Recognizing an exposed helical face on a putative NUDIX hydrolase

A helix with nonpolar and charged side chains side by side poses a double problem: a partner must cover the nonpolar groups without stranding the charges away from water. Such a surface lay near the N-terminus of the target, a putative NUDIX hydrolase from Pseudomonadota, and the binder was a helical protein of 93 residues. All structures and binding effects described here, however plausible, were computed and not measured.

Target sequence: MREDIPLLGRWIARVFQKYWRVARGLNLSVEACVIDEAGRTLMVQNESGSTWELPVGSVHNSENLETALRRVLREVAGIEVNAQPDLSFFYARGKNEQTGVYLVRHWRRVTALTTREVGFFPIQSLPPDTGAQTAERIRRSVEDRMAPEV

Starting binder: SSLAERLKERLEEVADSPLFDQIINVHKIIIAGLLPSDKEREKFEREFEAAKTPQEKIDVVVKHARKVIEDPEKAEIMEDLVEEFEEFLEELQ

Each design was made by swapping binder residues in the baseline, the best design up to that point.

The first design was Leu19→Tyr/Glu84→Asp. Leu19, in a binder loop, had grazed the target's Asp4 and Leu8, while Glu84 formed salt bridges with its Arg14 and Lys18. Probably, the swaps left the binder holding the target more tightly, and both were kept. The new tyrosine lay against the target's Asp4, Ile5, Leu8 and Ala147 and hydrogen-bonded to its Met1 backbone. Asp84 kept Lys18 and bonded to the target's Tyr19, but lost Arg14. The ring's longer reach plausibly helped, though the swaps were not separated.

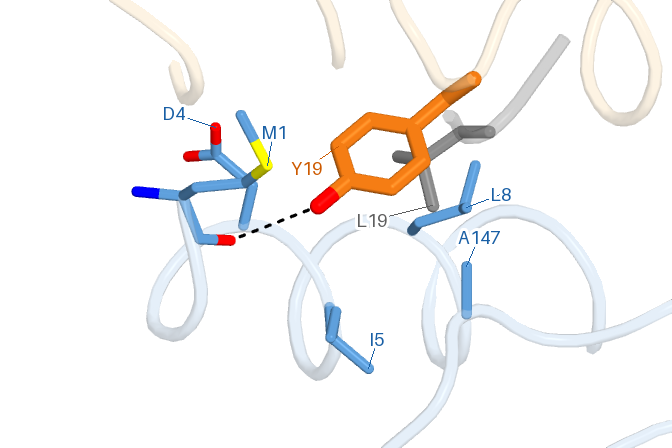
Leu19→Tyr with the old side chain gray, the new one orange, and target Met1, Asp4, Ile5, Leu8 and Ala147 blue. These views use one predicted model apiece and draw its polar contacts as dashes; the description keeps to bonds found in a majority of the models.

In Phe88→Gln/Glu91→Ala, the phenylalanine had covered the target's Leu7, Leu8 and Trp11, and the glutamate had rested on Leu7. The predicted effect on binding, judged against the baseline, was a reduction. Gln88 retained only Trp11, and Ala91 scarcely reached Leu7. Together they probably left this nonpolar patch poorly covered.

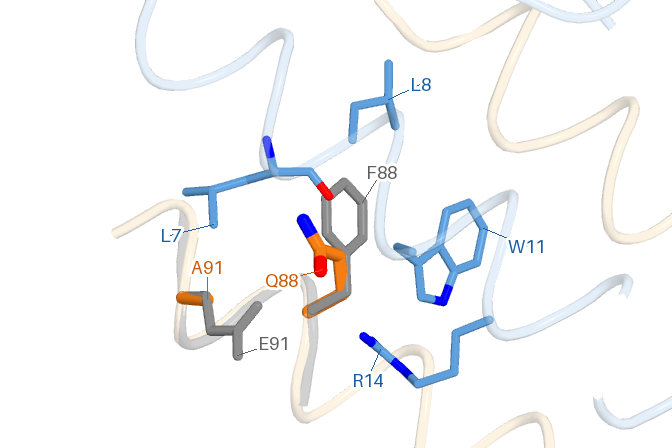
Phe88→Gln/Glu91→Ala near target Leu7, Leu8, Trp11 and Arg14.

Tyr19→Leu/Gly33→Ala replaced the loop tyrosine, bonded to the target's Met1, and a glycine whose backbone bonded to the target's Arg24. According to the prediction, this variant bound worse than the baseline. Ala33 met the target's Ala23, while leucine only brushed the tyrosine's site and had no hydroxyl to offer. That suggested a need for the ring, although Ala33 may have contributed.

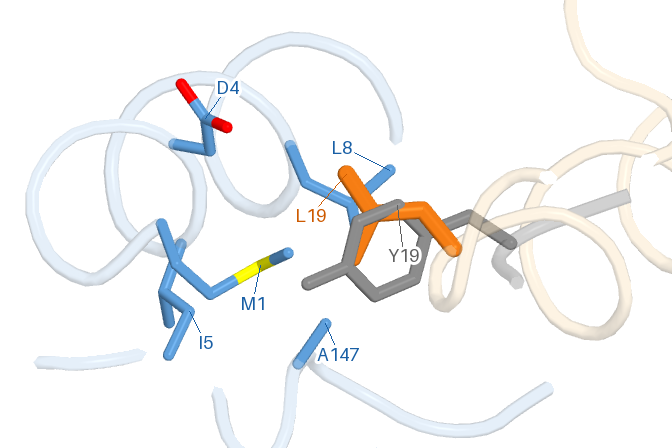
Tyr19→Leu beside target Met1, Asp4, Ile5, Leu8 and Ala147.

Asn25→Phe changed a residue that lay against the target's C-terminal Val150 and hydrogen-bonded to its backbone. The swap probably left the binder holding far less tightly. The binder shifted, Phe25 met the target's Gln98, and the binder's Gln22 and Val26 also lost hold of the target's tail. A small amide apparently secured that tail as a bulky hydrocarbon could not.

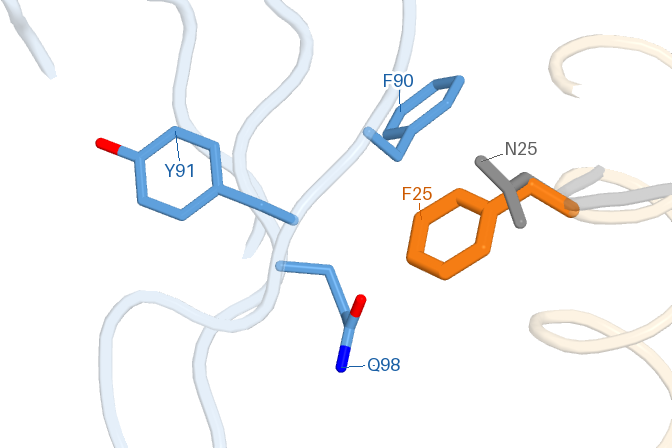
Asn25→Phe near target Phe90, Tyr91 and Gln98, with the old binder laid onto the new pose.

His27→Tyr exchanged a ring that leaned on the target's Trp11. The computed effect was a reduction in binding. Tyrosine met the same tryptophan and found no new partner, while contacts with the target's Met1, Ile5 and Pro148 disappeared elsewhere. The local contacts did not explain the loss.

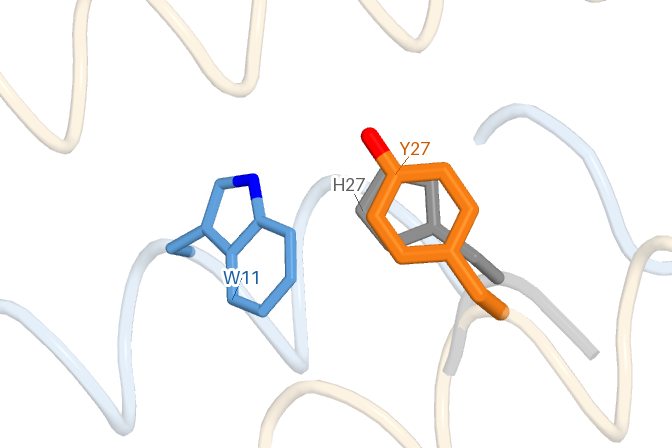
His27→Tyr against target Trp11.

In Leu81→Trp/Glu91→Val, the leucine had touched the target's Val15 and Tyr19, and the glutamate its Leu7. This variant was predicted to bind far worse than the baseline. Trp81 added the target's Trp11 and Val91 kept Leu7, but the binder moved, losing hydrogen bonds to the target's Met1 and Pro148. The indole may have been too large, though it was never tried alone.

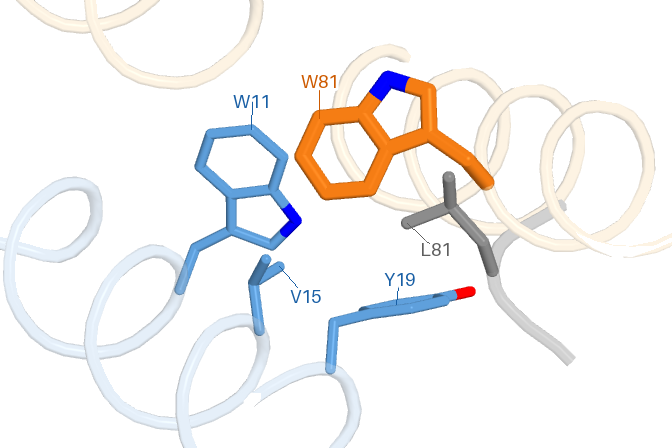
Leu81→Trp among target Trp11, Val15 and Tyr19.

Arg41→Phe/Asp84→Ser replaced an arginine near the like-charged Arg24 of the target, and an aspartate bonded to its Lys18 and Tyr19. Probably, the pair weakened binding. Phe41 hardly met the target's Arg24 and Asn96, and Ser84 hydrogen-bonded to its Trp11. Any relief from repulsion was perhaps outweighed by the lost salt bridge.

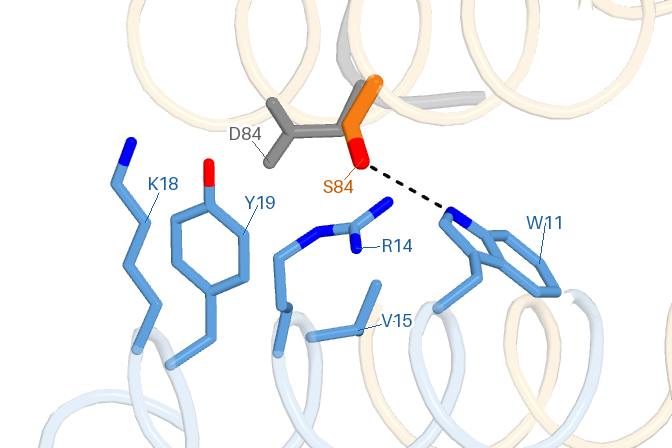
Asp84→Ser near target Trp11, Arg14, Val15, Lys18 and Tyr19.

Phe88→Ala removed the ring spanning the target's Leu7, Leu8 and Trp11. The modelled effect on binding was a reduction. Alanine, like glutamine earlier, touched only Trp11. This lone swap supported the inference that a large nonpolar side chain was needed to cover both leucines.

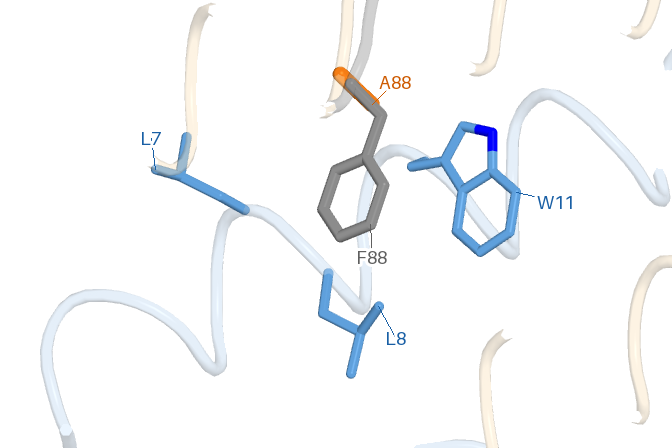
Phe88→Ala facing target Leu7, Leu8 and Trp11.

In Glu42→Asp/Asp80→Ala, the glutamate had no lasting target contact, while the aspartate paired with the target's Lys18 and hydrogen-bonded to its Tyr19. According to the prediction, this variant bound better than the baseline, and both swaps were carried forward. Asp42 also stayed clear of the target. Ala80 gave up the side-chain bonds but kept a backbone bond and close contact with that tyrosine. Shedding a carboxylate may have lowered the cost of displacing water, but the contacts offered no clear explanation.

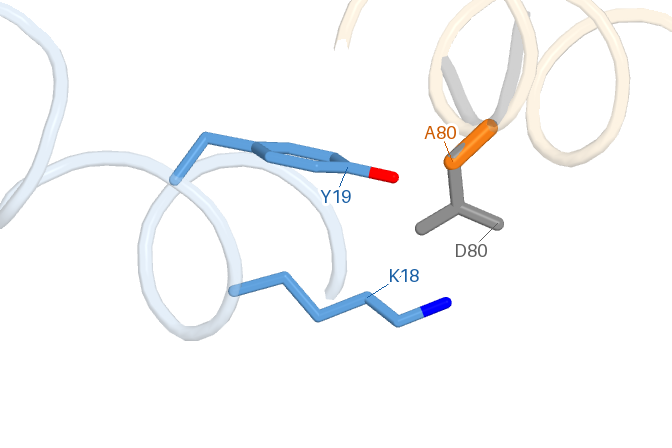
Asp80→Ala beside target Lys18 and Tyr19.

In Gln22→Thr/Ile30→Val, the glutamine had touched the target's Leu8 and Val150 and bonded to its Pro148 backbone, while the isoleucine met its Val15, Phe16 and Tyr19. The swaps probably left the binder holding far less tightly. Thr22 kept only Leu8, Val30 made glancing contacts, and the binder's Asn25 released Val150. Both replacements seemed too short, though their shares of the loss were unknown.

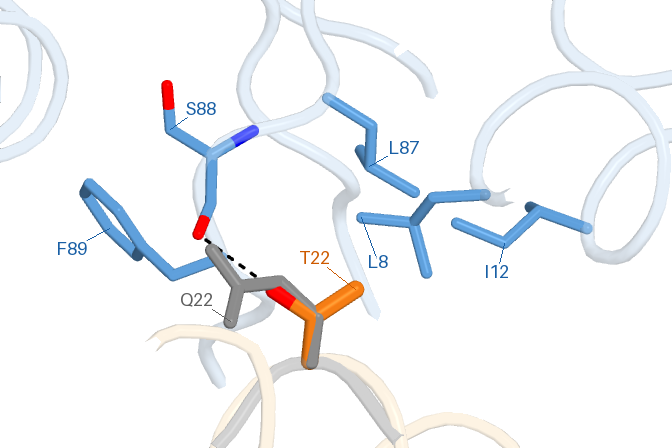
Gln22→Thr near target Leu8, Ile12, Leu87, Ser88 and Phe89, with the old binder laid onto the new pose.

Ala80→Asp/Leu92→Lys altered residues resting on the target's Tyr19 and Asp4, respectively. The predicted effect on binding was a large reduction. Asp80 did not recover its salt bridge, and Lys92 lay against the target's Leu7 without pairing with Asp4. Either unpartnered charge could have been costly.

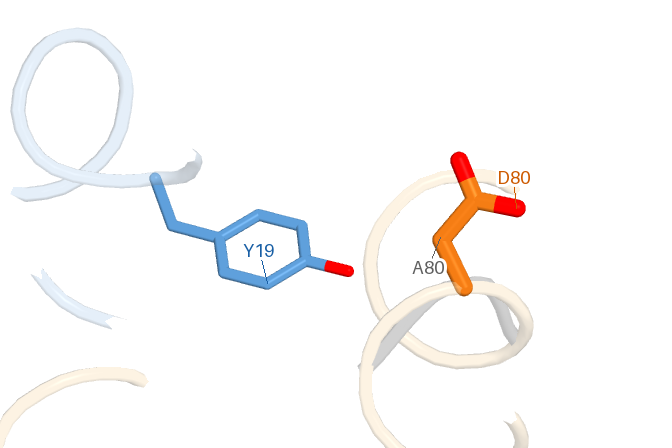
Ala80→Asp beside target Tyr19, with the old binder laid onto the new pose.

Asp84→Glu lengthened the acid that bonded to the target's Lys18 and Tyr19. The variant was predicted to bind better than the baseline and took its place. Glutamate bridged the target's Arg14 and Lys18 and lay along its Val15, probably thanks to the extra methylene. This reversal also suggested that the loop tyrosine had supplied the first design's gain.

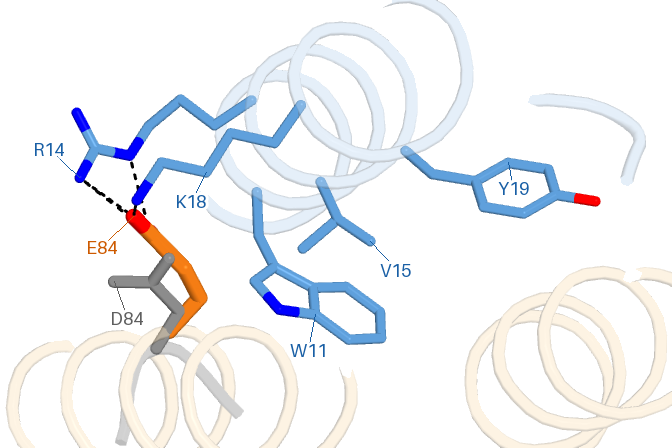
Asp84→Glu among target Trp11, Arg14, Val15, Lys18 and Tyr19.

Gly33→Gln added a side chain where the binder had just skimmed the target's Tyr19. Probably, it left binding far weaker. Glutamine reached the target's Ala23 and Leu26, but the binder's Leu34 lost that tyrosine and its Ile77 lost Ala23. The added bulk may have disturbed a close approach that glycine allowed.

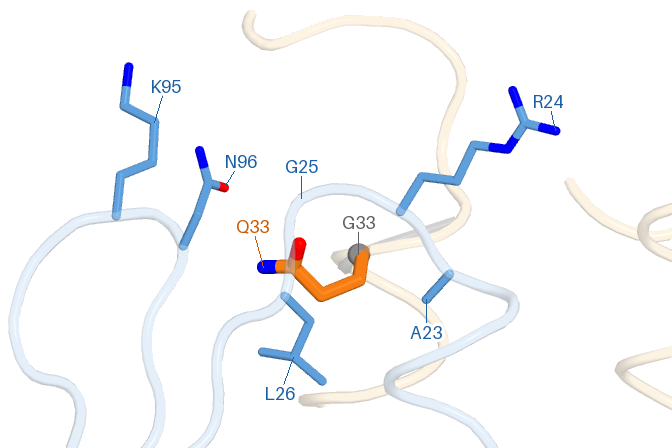
Gly33→Gln near target Ala23, Arg24, Leu26 and Lys95, with the old binder laid onto the new pose.

Glu84→Asn neutralized and shortened the partner of the target's Arg14 and Lys18. The computed effect was a reduction in binding. Asparagine, like serine before it, hydrogen-bonded to the target's Trp11, which evidently did not replace the salt bridges.

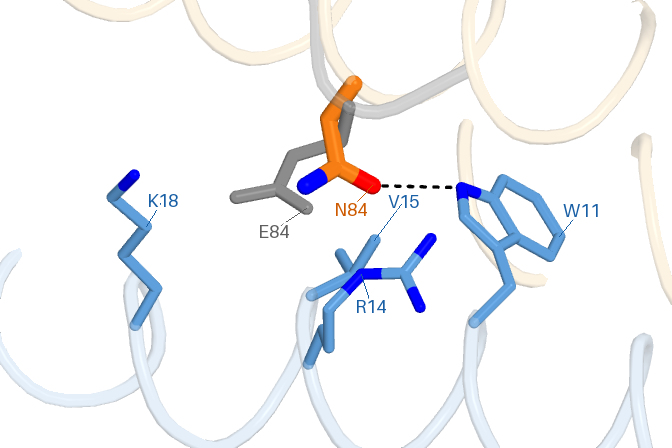
Glu84→Asn near target Trp11, Arg14, Val15 and Lys18.

In Ile30→Arg/Phe85→Tyr, the isoleucine had met the target's Phe16 and Tyr19, and the phenylalanine its Trp11. According to the prediction, this variant bound worse than the baseline. Tyr85 kept the tryptophan, while Arg30 traded Phe16 for the target's Val15. Either the charge or the hydroxyl may have suited these nonpolar surroundings poorly.

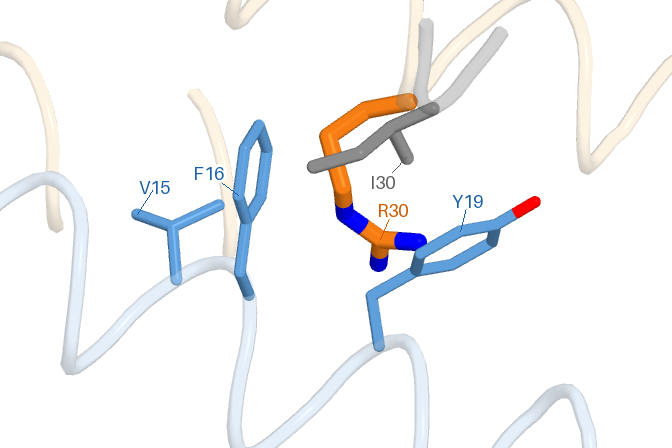
Ile30→Arg against target Val15, Phe16 and Tyr19.

The best design carried Leu19→Tyr/Glu42→Asp/Asp80→Ala, with Glu84 restored. It was predicted to bind far better than the start, through a confidently modelled interface.

Final binder: SSLAERLKERLEEVADSPYFDQIINVHKIIIAGLLPSDKERDKFEREFEAAKTPQEKIDVVVKHARKVIEDPEKAEIMEALVEEFEEFLEELQ

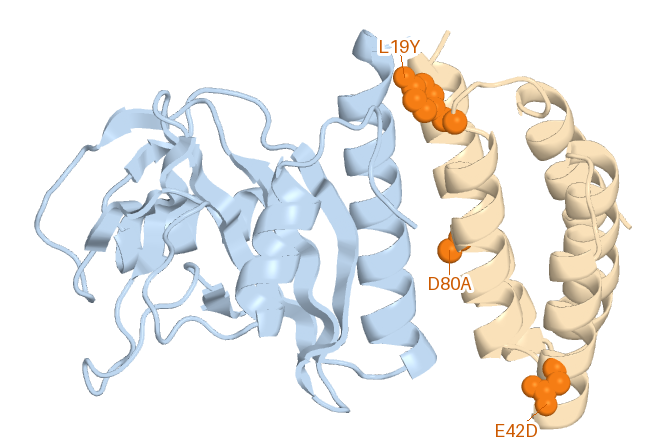
The final complex, with the target pale blue, the binder pale orange and the side chains that differ from the start as orange spheres.

The predictions favored close nonpolar cover of the target's helical face, with the binder's Phe88 over the target's Leu7, Leu8 and Trp11, its His27 and Phe85 beside that tryptophan, and its Ile30 and Leu81 over the target's Phe16 and Val15. At the edges they favored binder groups that both touched and bonded: Tyr19 at the target's N-terminus, the amides of Gln22 and Asn25 at its C-terminal tail, and the long acid Glu84 between its Arg14 and Lys18. They disfavored bulk at binder positions 25 and 33, a larger ring at 27, a small side chain at 88, and a shorter or neutral one at 84. Less certainly, since these swaps came in pairs, they favored alanine at 80 and argued against tryptophan at 81, shorter residues at 22 and 30, and positive charge at 30 or 92.